A largely helical patch on this SnoaL-like domain-containing protein from Ectothiorhodospiraceae poses a mixed chemical problem. Its alanines offer only shallow nonpolar surface, and around them lie acidic and basic side chains that are costly to strip of water. A binder has to cover the former while accommodating the latter.

Target sequence: MCYLLSKLPAAKRLTSRKSQPDGALMKHTEQFLREFNEAWAREDAAAILAAVTDDIRFRMANEAGVGSKEDFAKVLNDMQGSGNTFELAIDRVIVGDGQAAVNGEMRMTDTSGQKKIYAFCDIYTLRGDKISEMMAYVMEKAAS

The binder is a nanobody, which starts without a well-defined docked position.

Starting sequence: EVQLVESGGGLVQAGGSLRLSCVASGITISNNSMAWYRQPPGNERDWVATIAGDTTAYADSVKGRFTVSRDNAKNTLYLQMNSLEPEDTATYYCWDGFNKIWGQGTLVTVSS

All structures and outcomes here come from computation rather than measurement. Numbering is sequential along each chain and follows no antibody scheme. Mutations are always in the binder, and each round starts from the best design so far, the template.

## Round 1: S33D, A52L, A57V

The modeled complex suggests that S33D in CDR1, with A52L and A57V in CDR2, loosens binding. The mutations add an acid and enlarge two nonpolar side chains, but neither design docks reliably, so contacts cannot explain the loss. The starting design remains the template.

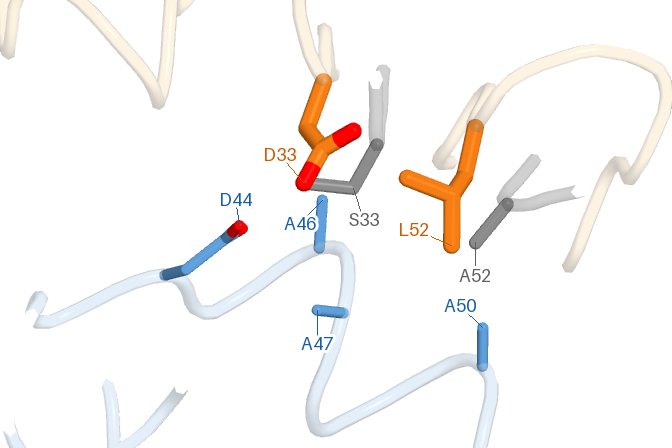
S33D and A52L, with old side chains in gray, new ones in orange, and target D44, A46, A47 and A50 in blue. In every panel, a dashed line is a polar contact in that particular model; the discussion ignores those that don't recur across predictions.

## Round 2: A57K, G97E, F98S

Once A57K enters CDR2 and G97E and F98S enter CDR3, the predicted interaction weakens. Charges replace small residues and an aromatic ring disappears. With the binder's placement still uncertain, the cause is unclear, and the mutations are dropped.

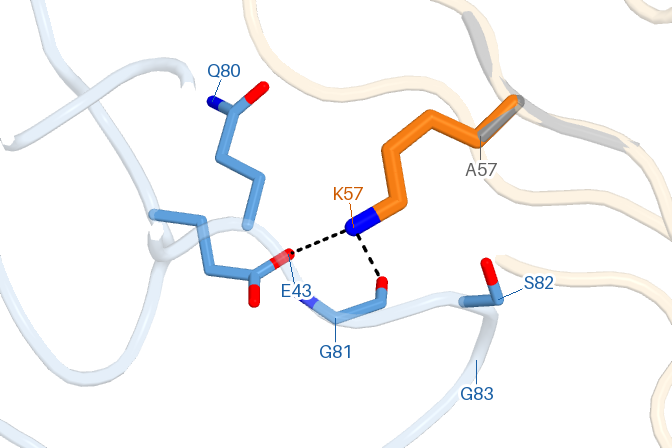
A57K with target E43, Q80, G81, S82 and G83, the old binder superposed on the new pose.

## Round 3: G53R

The G53R variant's affinity is estimated to be higher than the template's. The binder now settles into a defined position, with R53 in CDR2 just reaching target E35. A long cationic side chain suits that acid and may help orient the loop, though losing glycine's flexibility could also matter. G53R is carried forward.

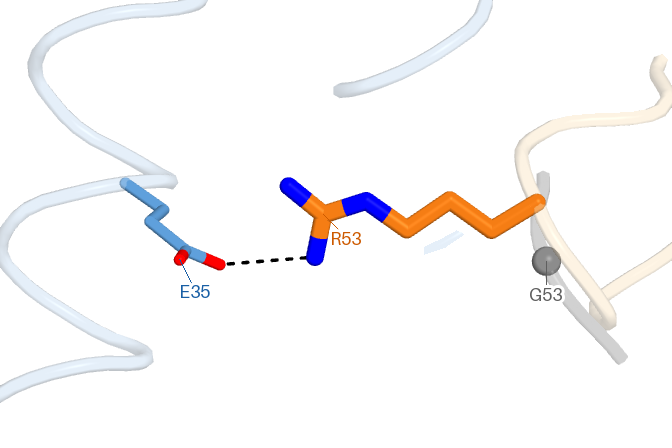
G53R with target E35.

## Round 4: F98P

Modeling suggests that, upon F98P, the binder gains affinity. In CDR3, F98 has no consistent partner on the target, whereas P98 grazes target D44. So light a contact explains little; proline may instead stiffen the loop while removing an unused aromatic ring. The template now holds G53R and F98P.

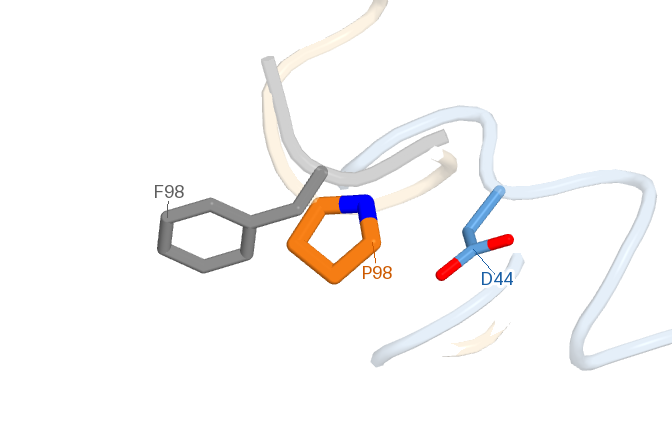
F98P with target D44.

## Round 5: S33D, G97N

Summary for S33D with G97N: a large predicted setback. In the template, binder S33 hydrogen-bonds to target D44 and rests against target A46 and A47, while binder G97 brushes the same D44. The variant no longer docks convincingly. Aspartate plausibly turns a hydrogen bond into repulsion, and asparagine may crowd the spot, but their effects are not separated. Neither is kept.

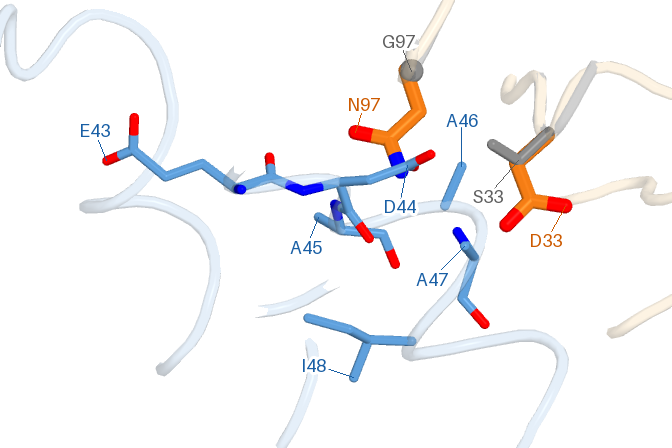
S33D and G97N, superposed on the template's pose, with target E43 through I48.

## Round 6: A35M

The modeled complex suggests that A35M, versus the template, greatly loosens binding. In CDR1, A35 only skims target A46, while M35 lies against target A45 and A46, and binder W47 gains contact with target E70. However, binder S33 loses its packing with target A47, as does binder T50 with target A50. Methionine seems to fit at its neighbors' expense in this template, which stays unchanged.

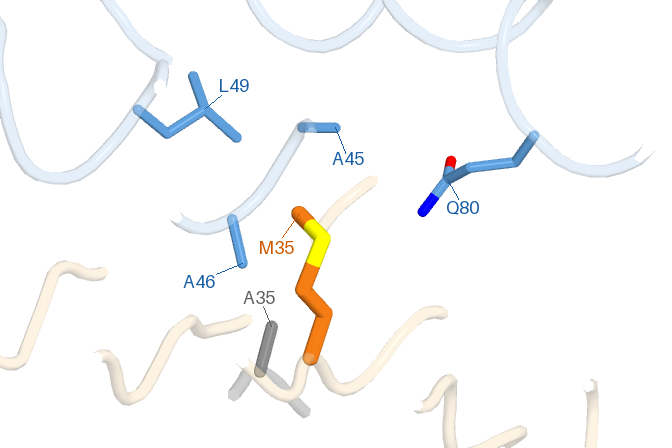
A35M with target A45, A46, L49 and Q80.

## Round 7: T55V, A57E

Once T55V and A57E are introduced in CDR2, the computed interaction weakens sharply. Binder T55 sits against target A50, which V55 hardly reaches. Binder A57 leans on target K69; E57 packs against target A50 and K69 and forms salt bridges with target K69 and K130, but also approaches target D54. Elsewhere, binder K100 gains packing with target E43, and binder T50 loses target A50.

Repulsion from D54 and poorer packing at binder positions 50 and 55 may outweigh the new salt bridges. Both mutations are discarded.

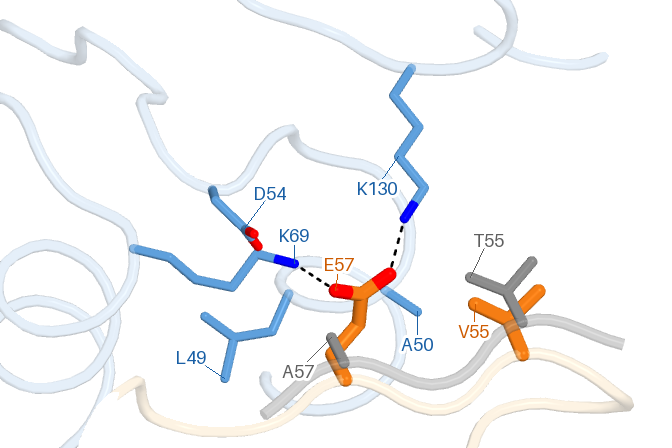
A57E and T55V with target L49, A50, D54, K69 and K130.

## Round 8: A57L, A59I

The A57L and A59I variant's affinity is estimated to be far lower than the template's. In CDR2, A57 rests on target K69 and A59 lightly meets target E70. With both enlarged, no dependable binding geometry emerges. Branched hydrocarbons may be too bulky beside these charged residues, and they offer no polar compensation. The alanines stay.

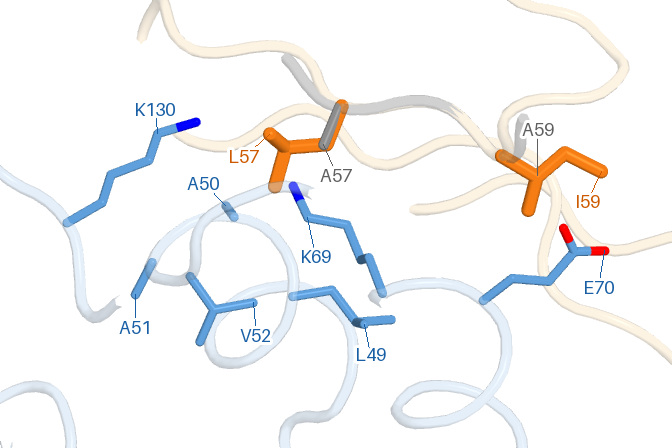
A57L and A59I, superposed on the template's pose, with target residues including L49, K69, E70 and K130.

## Round 9: S33Y, A35D, G97Y

Modeling suggests that, upon S33Y, A35D and G97Y, the binder loses much of its affinity. The small original residues face target D44, A46 and A47, and the variant has no settled placement. Tyrosines may overfill this close approach, while binder D35 would put a charge against a methyl group. Any of these could be responsible, and none is retained.

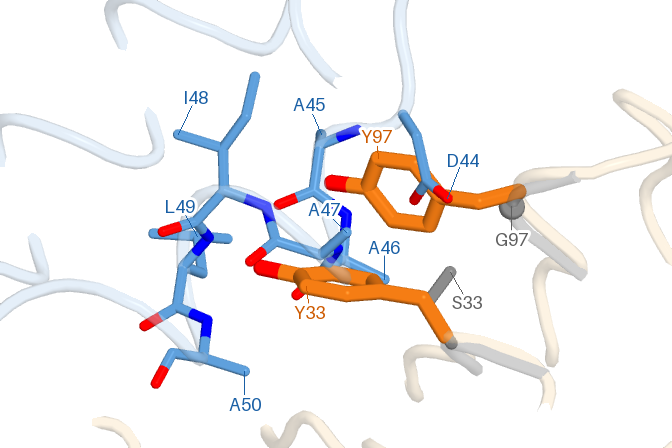
S33Y and G97Y, superposed on the template's pose, with target D44 through A50.

## Round 10: G97D, K100E

Summary for G97D with K100E: a severe setback in the model. In the template's CDR3, K100 forms a salt bridge with target E43, and G97 lies at the edge of target D44. The mutations would set an acid opposite each target acid, a likely reason the docking becomes uncertain. The template stands.

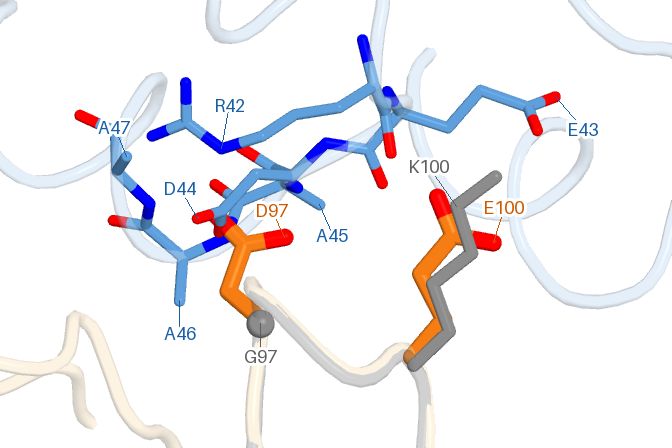
K100E and G97D, superposed on the template's pose, with target R42 through A47.

## Round 11: S33T, M34A, K100L

The modeled complex suggests that S33T, M34A and K100L together loosen binding substantially. Beforehand, binder S33 bonds to target D44, binder M34 grazes target A46, and binder K100 pairs with target E43; afterward, the binder cannot be placed with confidence. Leucine cannot make the salt bridge, threonine adds a branch at close quarters, and shortening M34 may disturb the support beneath CDR1. Their shares are unknown, and all are dropped.

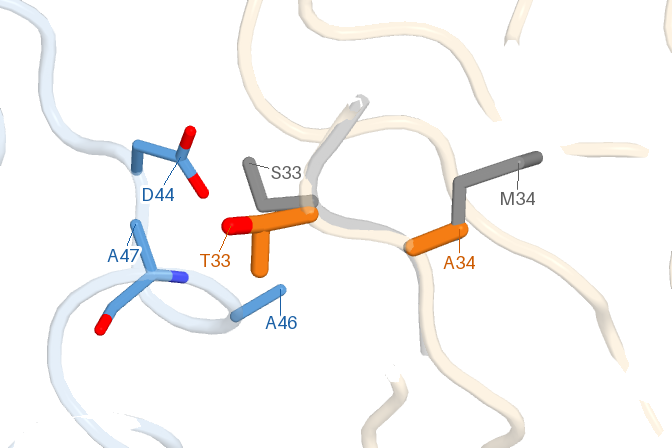
S33T and M34A, superposed on the template's pose, with target D44, A46 and A47.

## Round 12: T28D, A52F

Once T28D and A52F are introduced, the predicted interaction strengthens. In CDR2, A52 scarcely reaches target A50, whereas F52 covers target A47 and A50. A flat ring is well suited to exposed alanine methyls. Position 28 in CDR1 has no lasting target contact either way, so A52F is the likelier contributor, although it is not tested alone. Both join the template.

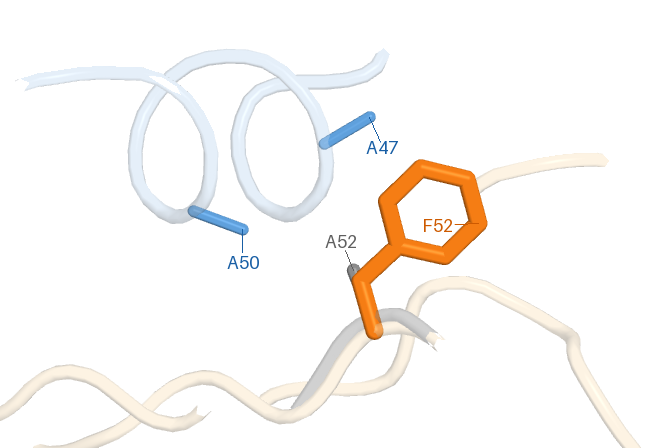
A52F with target A47 and A50.

## Round 13: N32D, A35M, T50V

The affinity of the N32D, A35M and T50V variant is estimated to exceed the template's. Binder M35 again turns a glancing contact into packing against target A45 and A46. In CDR2, T50 contacts target A46 and A50, while V50 contacts target A46 and L49. Binder position 32 stays off the interface. Binder K100 gains packing with target E43, and binder R45 loses a backbone hydrogen bond to target N77.

A35M alone fares badly in round 6, so context evidently matters. Nonpolar V50, or the F52 now present, may accommodate the methionine better, but no variant isolates this. All three mutations are kept.

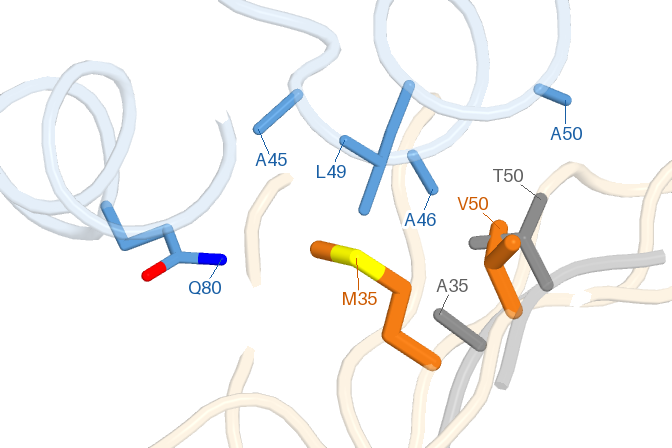
T50V and A35M with target A45, A46, L49, A50 and Q80.

## Round 14: N31D

Modeling suggests that, upon N31D, the binder retains about the same affinity. Neither side chain at this CDR1 position engages the target consistently, so the added charge probably faces solvent. The template keeps N31.

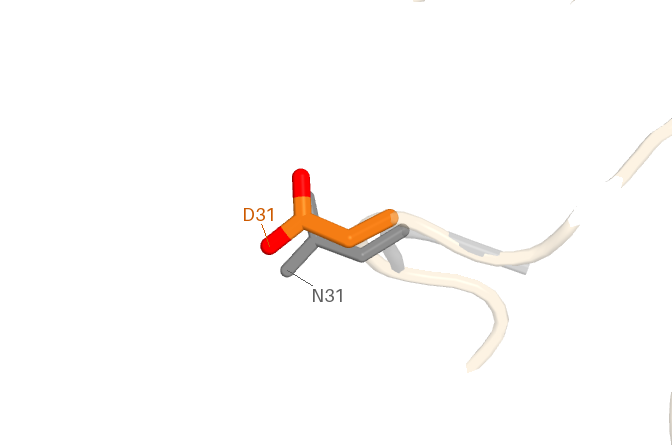
N31D, with no target residue near enough to draw.

## Round 15: T56R

Summary for T56R: a predicted improvement. Neither T56 nor R56 in CDR2 holds a stable target contact, but binder V50 now packs against target A50. A small loop adjustment is possible, though the contacts do not show how arginine would cause it. T56R is kept.

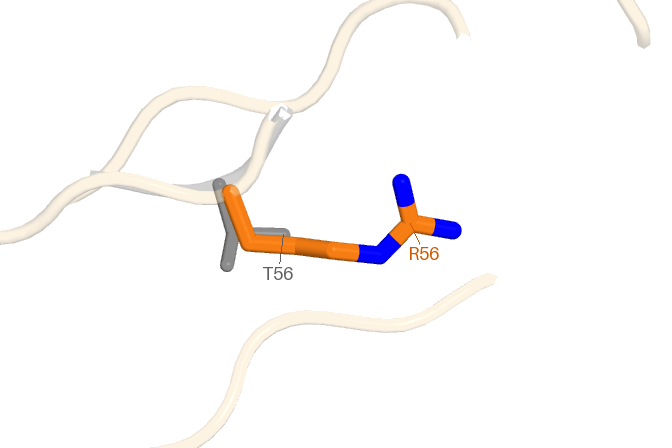
T56R, with no target residue near enough to draw.

## The resulting design and the target's preferences

The round 15 design is the best overall and is predicted to bind far better than the start. It carries T28D, N32D, A35M, T50V, A52F, G53R, T56R and F98P, and its interface is modeled with confidence.

Final sequence: EVQLVESGGGLVQAGGSLRLSCVASGIDISNDSMMWYRQPPGNERDWVAVIFRDTRAYADSVKGRFTVSRDNAKNTLYLQMNSLEPEDTATYYCWDGPNKIWGQGTLVTVSS

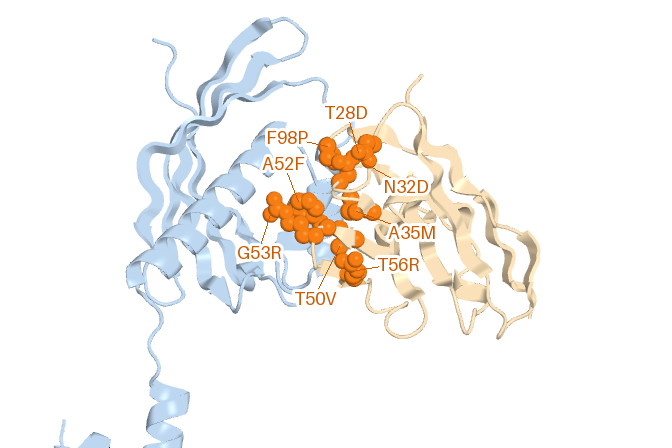
The whole final complex, with the target in pale blue, the binder in pale orange and the mutated side chains as orange spheres.

The predictions favor a nonpolar cover over target A45, A46, A47 and A50, supplied by binder M35, V50, F52 and W95, with methionine dependent on its surroundings. Beside it, they favor small hydroxyl side chains: binder S33 hydrogen-bonds to target D44, and binder T55 to target K130. Framework aromatics, never varied here, extend the interface. Binder W47 lies against target L49, K69, E70 and A73, binder Y37 hydrogen-bonds to target N77 and Q80, and binder W102 rests on that Q80.

At the rim, the models favor positive charges, with binder R53, K63 and K100 forming salt bridges to target E35, D54 and E43, respectively. They disfavor acids facing target E43, D44 or D54, loss of binder K100, and added bulk at binder positions 33, 57, 59 and 97, although these warnings all come from combined mutations. New contacts, even salt bridges, appear a poor trade when they disturb the existing fit over the target's alanines.